User: What is the target, and where does the binder sit on it?

Reply: It is a pyrin domain-containing protein from the wall lizard Podarcis muralis, possibly just one domain of it. The binder, a nanobody, covers a site formed by the start of the target chain and a helical stretch near its end. Every structure and outcome here is computed, and none is measured.

User: The target sequence is: MEKTIADCLMSTLENLWEDELKRFKLKLNEFPLREGYDNIPLGTLEKADAVDLSHHLLSFYLEDYAVQVTAEVLRAINCRNEAQRLLVLTGKE

The starting nanobody is: QVQLVESGGRLVQTGGSLRLSCAASGDTFRIDAMGWFRQAPGKEREFVAAIEVSDGSTYYADSVAGRFTISRDNAKNTVALQMNSLKPEDTAIYYCAALVDVRREDFYLYWGQGTQVTVSS

The two are predicted to dock like this:
Amino acid sequence: MEKTIADCLMSTLENLWEDELKRFKLKLNEFPLREGYDNIPLGTLEKADAVDLSHHLLSFYLEDYAVQVTAEVLRAINCRNEAQRLLVLTGKE
Amino acid sequence: QVQLVESGGRLVQTGGSLRLSCAASGDTFRIDAMGWFRQAPGKEREFVAAIEVSDGSTYYADSVAGRFTISRDNAKNTVALQMNSLKPEDTAIYYCAALVDVRREDFYLYWGQGTQVTVSS
């Protein structure tokens, strides 16, 4: 099955354990971003499942930066394997 | 430890087709994904395609989508890249890569030696 970058983001987040996804959301809300980008509001993140979250990342940061932000937040919550895997499969490493 | 050996690179004409193969040996049950990267002279190595071991999901760079197909033969621990409608800009050394789960906290990316593909006008 051929997958897009959006599909890869969704799969990556869906494969996080419930506690990992919670930590991801909290870290993402406060994560320092490139000039010109805003953090996703915590109220929005608290309600999001993995599918919603992947959509929010793409809407707020666009494809390339969404992958980068996701990988960086995954590293920050000690999900380094998931971050490296995402970067390799999306060709963004 | 994983060793990767590419084969199949050669000179072909524009519009032609070519199939590359990569054989993995060693600790192959820890391979999470396999793929292809390429490097043209004077350029950075770029992603071409990848396939996940678990469910066969495939990923392609925009520049090759619709022309190249990655596939995996589980029984032989090989991955192949079928390249159709070749263009001169596809000229590069093609590297096989394997993402290997060496520890819970780290993947390691193993590389083959590369195989030269040259597409002439």

Numbering runs sequentially along each chain, without an antibody scheme. Each candidate is built on and compared with the best design so far, the reference. How do E52D and R103K together alter the interaction?

Reply: They are predicted to enhance it, so this candidate becomes the reference. In CDR2, Glu52 forms salt bridges with target Lys3 and Arg85 and touches Leu89; the shorter Asp52 keeps only the Arg85 bridge. In CDR3, Lys103 loses a backbone hydrogen bond to target Asn81, while binder Ala50 gains contact with target Leu89. These contacts do not clearly explain the gain.

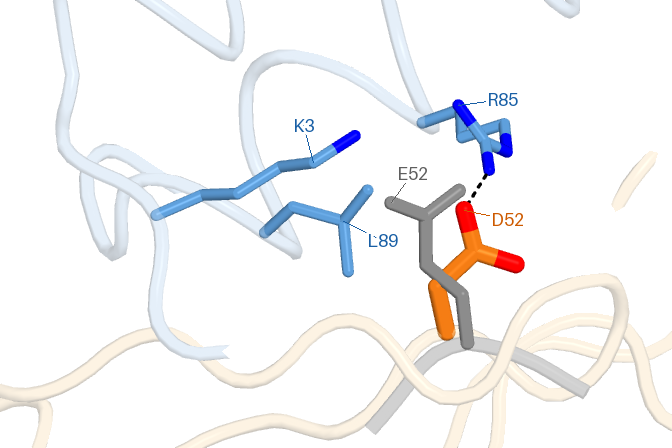
E52D, with the old side chain gray, the new one orange, and target Lys3, Arg85 and Leu89 blue. Only one of the repeated predictions is pictured each time, with dashes for its possible hydrogen bonds; the text goes by what most predictions agree on, which may be fewer bonds.

User: Does V53W make this a better binder?

Reply: Yes, by prediction, and it is carried forward. Neither valine nor tryptophan at this CDR2 position holds a lasting contact with the target. Binder Ala33 now meets target Leu89, and binder Tyr59 reaches target Thr4, so the bulky ring may act indirectly by adjusting how the loops sit.

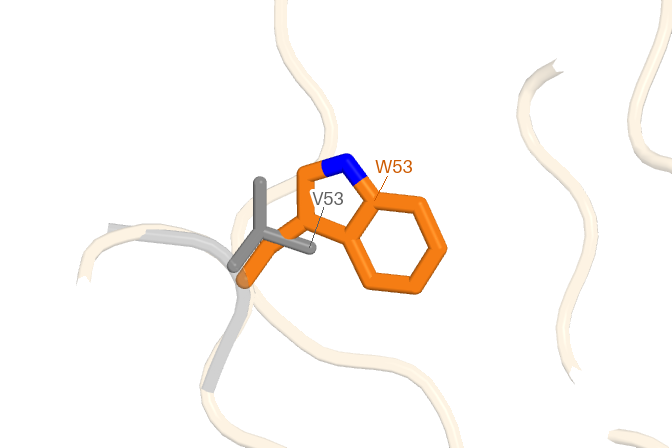
V53W, with no target residue near enough to draw.

User: True or false: the Y59A candidate would outperform the reference.

Reply: False, it is expected to underperform badly, and Tyr59 stays. This CDR2 ring lies against target Lys3, Thr4, Cys8 and Leu89, spanning both halves of the site. With alanine, the nanobody cannot be placed reliably, probably because a methyl group cannot fill that space.

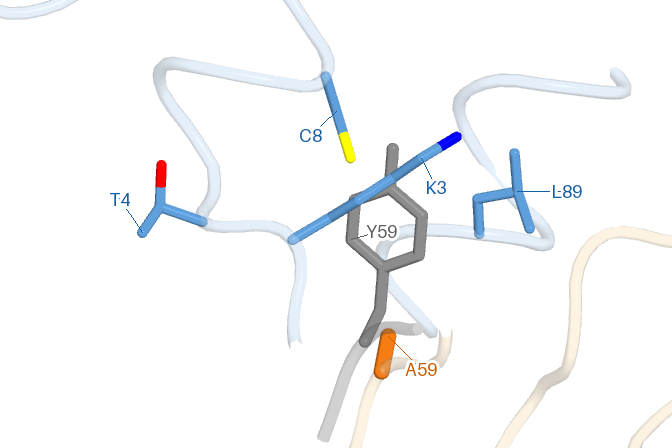
Y59A beside target Lys3, Thr4, Cys8 and Leu89.

User: Rate A50F with Y59A as positive, negative or null for affinity.

Reply: Strongly negative in the prediction, so neither is kept. No dependable binding arrangement emerges. Binder Ala50, in CDR2, touches target Leu89 just as Tyr59 does, but a ring added at position 50 evidently does not make up for the one removed at 59.

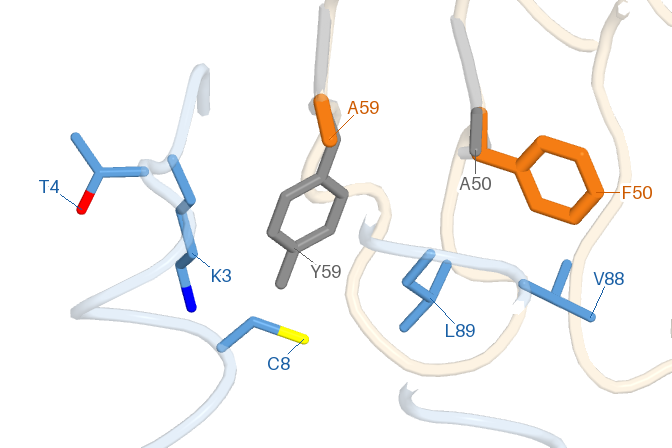
Y59A and A50F laid onto the reference pose, with target Lys3, Thr4, Cys8, Val88 and Leu89.

User: Rank the candidate with D101F, R104G, F107N and Y108E against the reference: which binds more strongly?

Reply: The candidate is predicted to be stronger and becomes the reference. All four substitutions lie in CDR3. Phe107 rests on target Asn81 and bonds to it through its backbone; Asn107 keeps this, adds hydrogen bonds to target Arg80 and the Asn81 backbone, and touches Gln84. Tyr108 only grazes target Gln84, whereas Glu108 forms a salt bridge with Arg80. Phe101 meets target Asn81 where Asp101 has no stable partner, and position 104 has none before or after.

Elsewhere, binder Asp52 and Asp106 gain contact with target Leu89 and Arg80, respectively. Polar and acidic groups plausibly suit the positively charged Arg80, though no single substitution can take the credit.

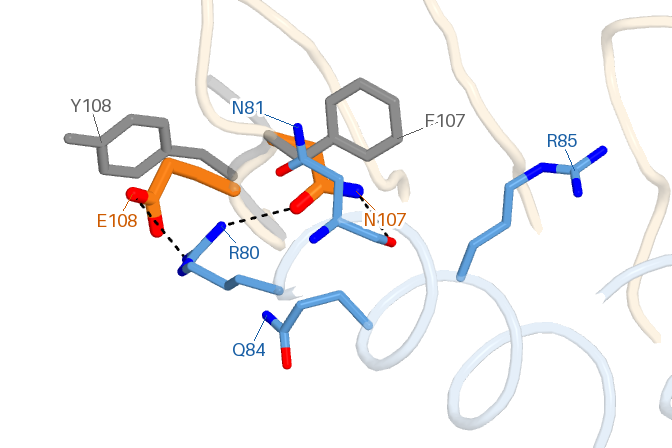
F107N and Y108E with target Arg80, Asn81, Gln84 and Arg85.

User: State how G56N alters the interaction.

Reply: It leaves the predicted strength about the same, and Gly56 stays. This CDR2 glycine just brushes target Met1, while Asn56 makes a backbone-to-backbone hydrogen bond with it. A bond to a chain end, which is often mobile, may be worth little.

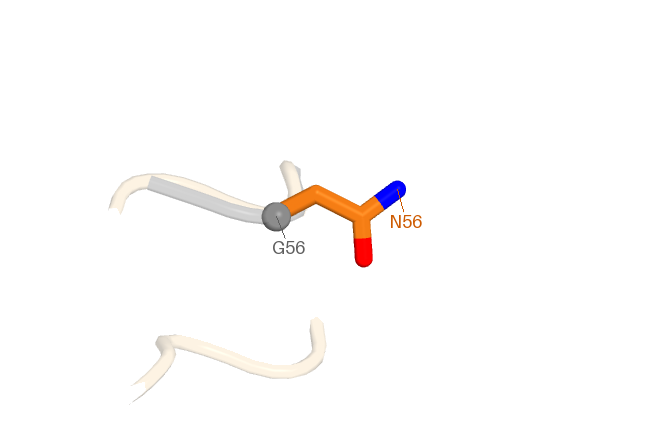
G56N, with no target residue close enough to show.

User: Do I51Y and Y59H make it a better binder?

Reply: No, it is modelled as much the same, and neither is adopted. In CDR2, position 51 skims target Leu89 with either side chain. His59 gives up tyrosine's packing against target Lys3, Cys8 and Leu89, but keeps Thr4, reaches Ile5 and Thr90, and hydrogen bonds to the Lys3 backbone. A smaller, polar ring seems able to trade one set of contacts for another.

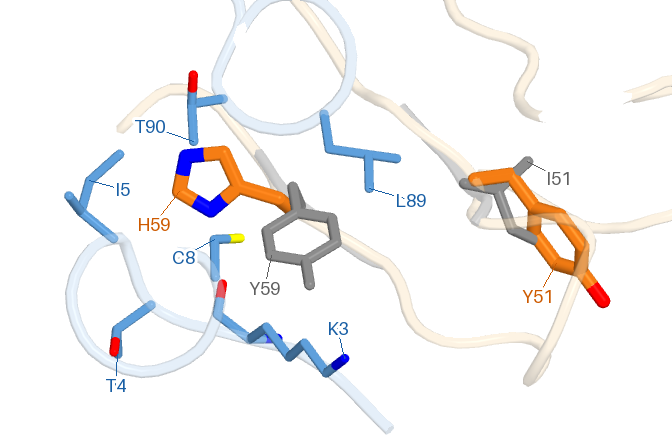
Y59H and I51Y with target Lys3, Thr4, Ile5, Cys8, Leu89 and Thr90.

User: True or false: T58R would beat the reference.

Reply: False, the two are predicted to roughly tie, so Thr58 remains. This CDR2 residue pairs its backbone with those of target Met1 and Lys3. Arginine makes the same hydrogen bonds, which probably explains why its length and charge matter so little.

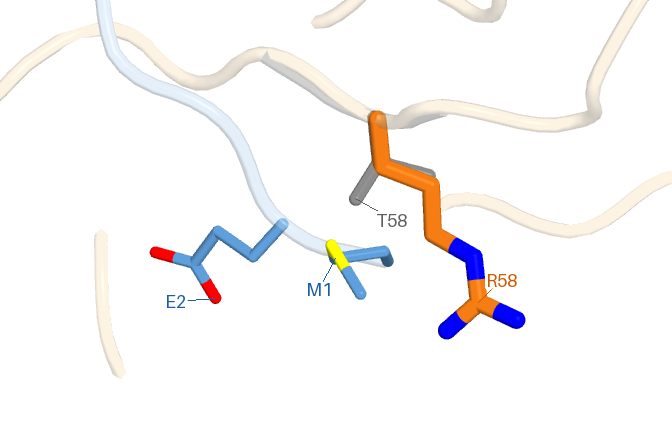
T58R near target Met1 and Glu2.

User: How would you rate Y59L, L99N, F101S and N107H together for affinity?

Reply: Negative by a wide computed margin, and the reference stands. The candidate has no trustworthy placement on the target. It replaces the Tyr59 ring, Phe101 against target Asn81, and the hydrogen-bonding Asn107. It also makes position 99 polar, where CDR3's leucine nestles against target Gln84, Arg85 and Val88. Lost packing is a likely cause, but the four effects cannot be separated.

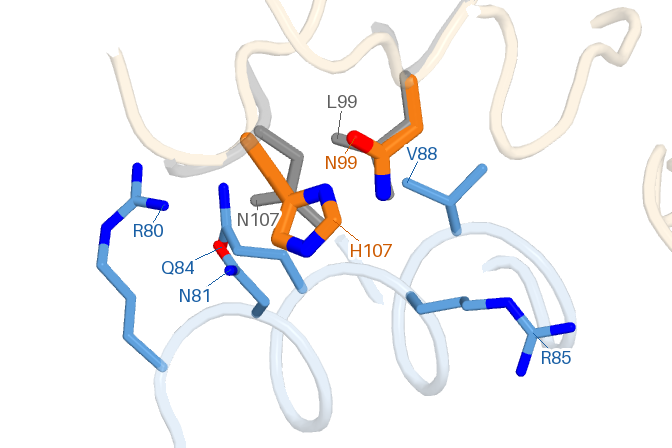
N107H and L99N laid onto the reference pose, with target Arg80, Asn81, Gln84, Arg85 and Val88.

User: Which binds more strongly, T58A or the reference?

Reply: Neither; they look equivalent in the prediction, and the reference is unchanged. Ala58 preserves the backbone bonds to target Met1 and Lys3. The salt bridge from binder Asp55 to target Lys3 disappears without evident cost, suggesting that it is dispensable here.

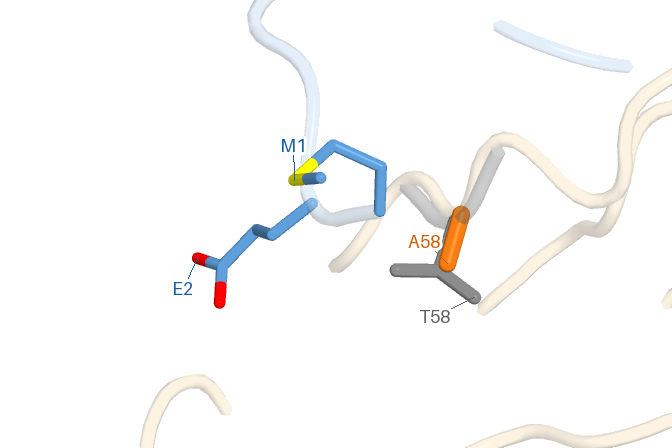
T58A near target Met1 and Glu2.

User: How do L99F and L109I alter the interaction?

Reply: It is predicted to be greatly diminished, so both CDR3 leucines stay. Phe99 keeps target Val88 but loses Gln84 and Arg85. Leu109 lies against target Val88 and Glu93, whereas Ile109 merely grazes Gln84. Binder Asp32 loses its salt bridge to target Arg85, and framework Phe37 and Phe47 lose target Gly91 and Thr90, respectively.

New contacts appear, from binder Phe101 to target Arg85 and from binder Lys103 to target Trp17 and Glu20, which suggests a shifted nanobody. Both substitutions are hydrophobic, so shape seems to matter too.

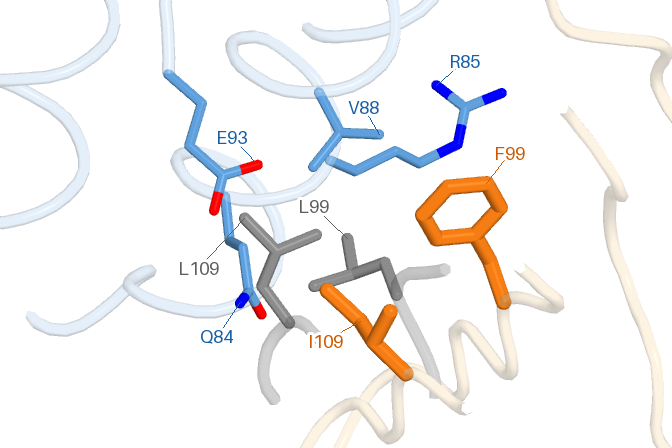
L99F and L109I with target Gln84, Arg85, Val88 and Glu93.

User: Does combining A50P, T58F, L99G and L109K give a better binder?

Reply: No, a far worse one by prediction, and it is set aside. The complex has no reliable modelled arrangement. Glycine removes one leucine from target Val88 and lysine replaces the other with a charge, while proline may distort the binder strand facing target Leu89. Position 58 has tolerated other side chains, but the blame cannot be assigned.

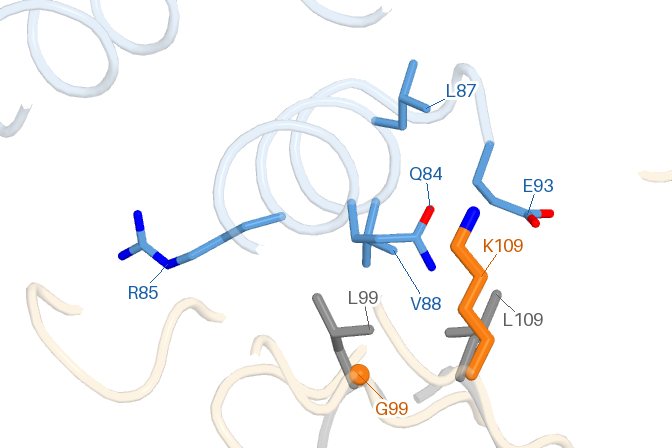
L109K and L99G laid onto the reference pose, with target Gln84, Arg85, Leu87, Val88 and Glu93.

User: True or false: Y59Q would outperform the reference.

Reply: False, it is expected to underperform, and tyrosine is retained. Gln59 still touches target Leu89 but loses Lys3, Thr4 and Cys8, and binder Ser57 loses its hydrogen bond to target Lys3. Glutamine seems to fill more of the space than alanine, without the flat surface of tyrosine or histidine.

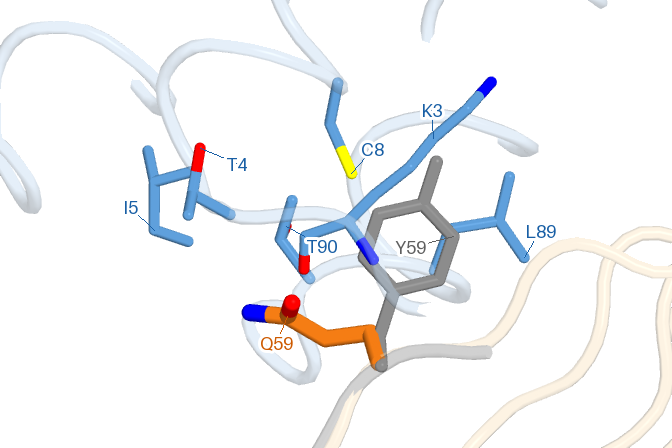
Y59Q with target Lys3, Thr4, Ile5, Cys8, Leu89 and Thr90.

User: Rate I51Y alone as positive, negative or null for affinity.

Reply: Null, as predicted here, and it is not carried forward. Both side chains hardly reach target Leu89, and a new backbone bond between binder Gly56 and target Met1 brings no clear benefit. This supports reading Y59H, its earlier partner, as roughly neutral too.

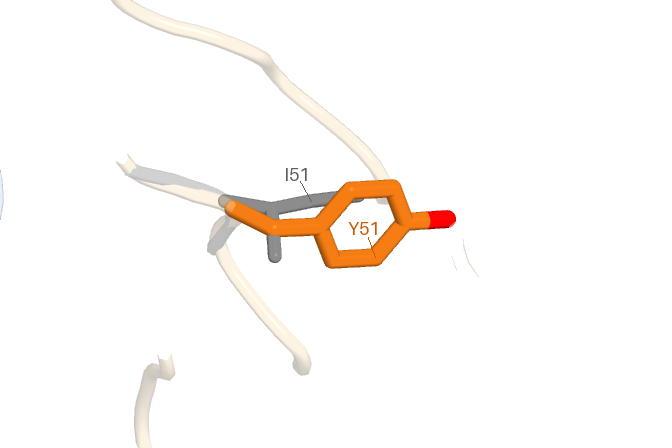
I51Y, with no target residue within drawing range.

User: Rank D55Y with N107D against the reference.

Reply: The reference is predicted to bind much more strongly and keeps its place. In CDR2, Tyr55 loses aspartate's salt bridge to target Lys3. Asp107 retains packing and its own backbone bond with target Asn81, but loses Arg80, Gln84 and the bond to the Asn81 backbone. Binder Ser57 also loses its bond to target Lys3, and binder Phe101 leaves target Asn81.

Since the Asp55 bridge vanishes harmlessly with T58A, N107D is a plausible suspect: aspartate lacks the amide's hydrogen bond donor. Neither substitution is tested alone, however.

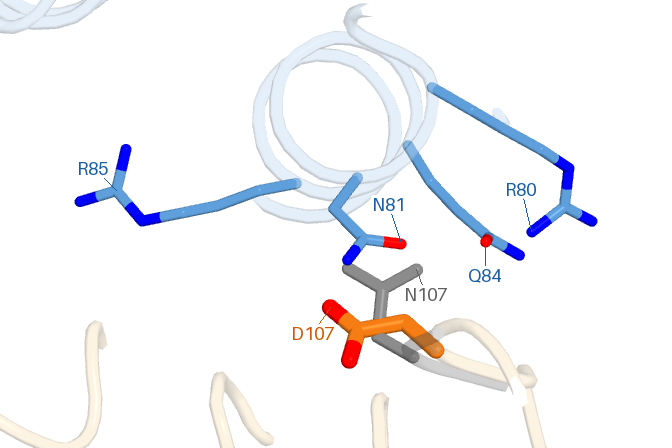
N107D with target Arg80, Asn81, Gln84 and Arg85.

User: What do L99E and L109F do to the interaction?

Reply: They sharply diminish it in the prediction, and both are dropped. No convincing complex forms, so the reason is an inference. Glu99 would put a charge beside hydrophobic target Val88, even with Arg85 nearby, and Phe109 may fit poorly where leucine meets target Val88 and Glu93.

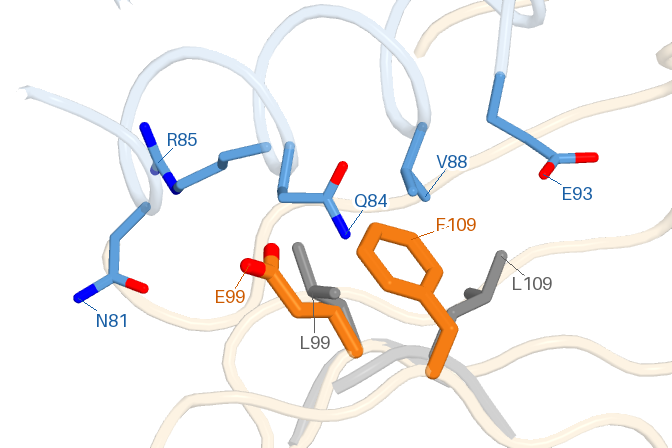
L99E and L109F laid onto the reference pose, with target Asn81, Gln84, Arg85, Val88 and Glu93.

User: Do S57G, L99F, E105I and D106G make a better binder?

Reply: No, the predicted binding is far worse, and the reference holds. Gly57 loses serine's hydrogen bond to target Lys3, and Phe99 trades target Val88 for Asn81. In CDR3, Ile105 loses a backbone bond to target Asn81, and Gly106 loses contact with target Arg80. Binder Phe101 also leaves Asn81, and binder Asn107 lets go of Arg80. New hydrogen bonds from binder Thr58 and Asn107 to target Met1 and Asn81, respectively, apparently cannot offset such widespread losses.

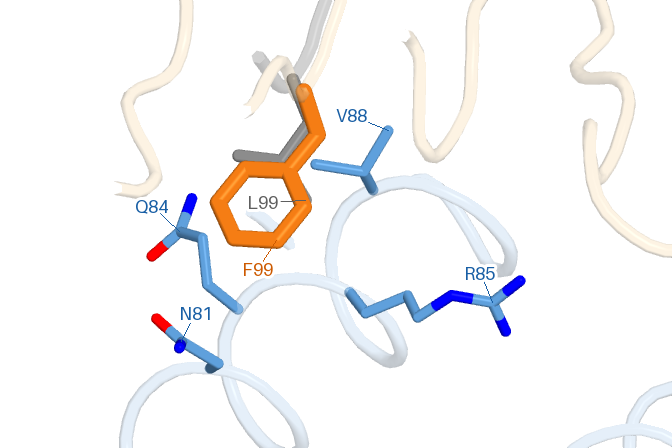
L99F with target Asn81, Gln84, Arg85 and Val88.

User: True or false: T58Q would bind better than the reference.

Reply: False, the computed result is about a tie, and threonine stays. Gln58 keeps the backbone pairing with target Met1 and Lys3. Binder Asp55 and Ser57 lose their salt bridge and hydrogen bond to target Lys3, which suggests that those bonds contribute little.

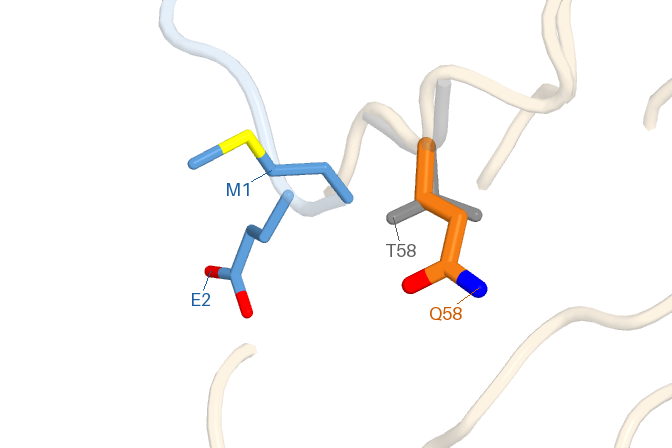
T58Q near target Met1 and Glu2.

User: Which design is best overall?

Reply: The one carrying E52D, V53W, D101F, R103K, R104G, F107N and Y108E. It is predicted to bind far better than the starting nanobody, with a confidently modelled interface.

Its sequence is: QVQLVESGGRLVQTGGSLRLSCAASGDTFRIDAMGWFRQAPGKEREFVAAIDWSDGSTYYADSVAGRFTISRDNAKNTVALQMNSLKPEDTAIYYCAALVFVKGEDNELYWGQGTQVTVSS

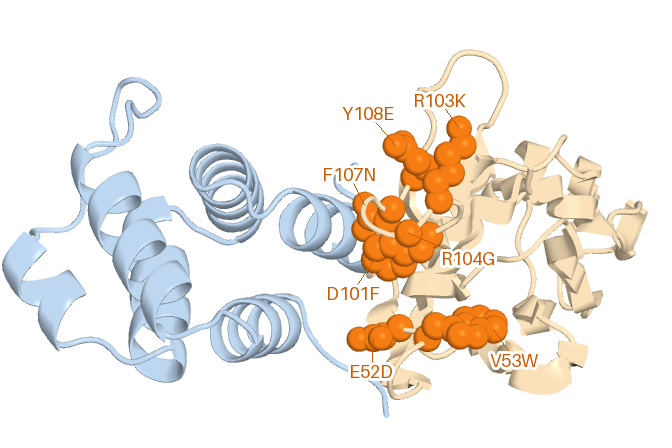
The whole final complex, with the target pale blue, the binder pale orange, and side chains that differ from the start as orange spheres.

User: What does this target want from a binder?

Reply: The predictions favor a ring at binder position 59, where the two halves of the site meet: tyrosine, or apparently histidine. They also favor leucines at 99 and 109 around target Val88, although those positions change only in combinations. Binder Ala33, Ala50, Phe37 and Phe47 cover the neighboring target stretch from Leu89 to Gly91.

Around this packing, they favor acidic and polar partners for the target's arginines: binder Asp32, Asp52 and Ser54 at Arg85, Glu108 at Arg80, and Asn107 bonding to both Arg80 and Asn81. Binder Trp53 appears to help indirectly. Position 58 works through its backbone and accepts varied side chains, while the substitutions at 51 and 56 make little difference.

The predictions argue against alanine or glutamine at 59, against combinations that shrink, enlarge or add polarity to the leucine pair, and against those that pull CDR3 away from target Arg80.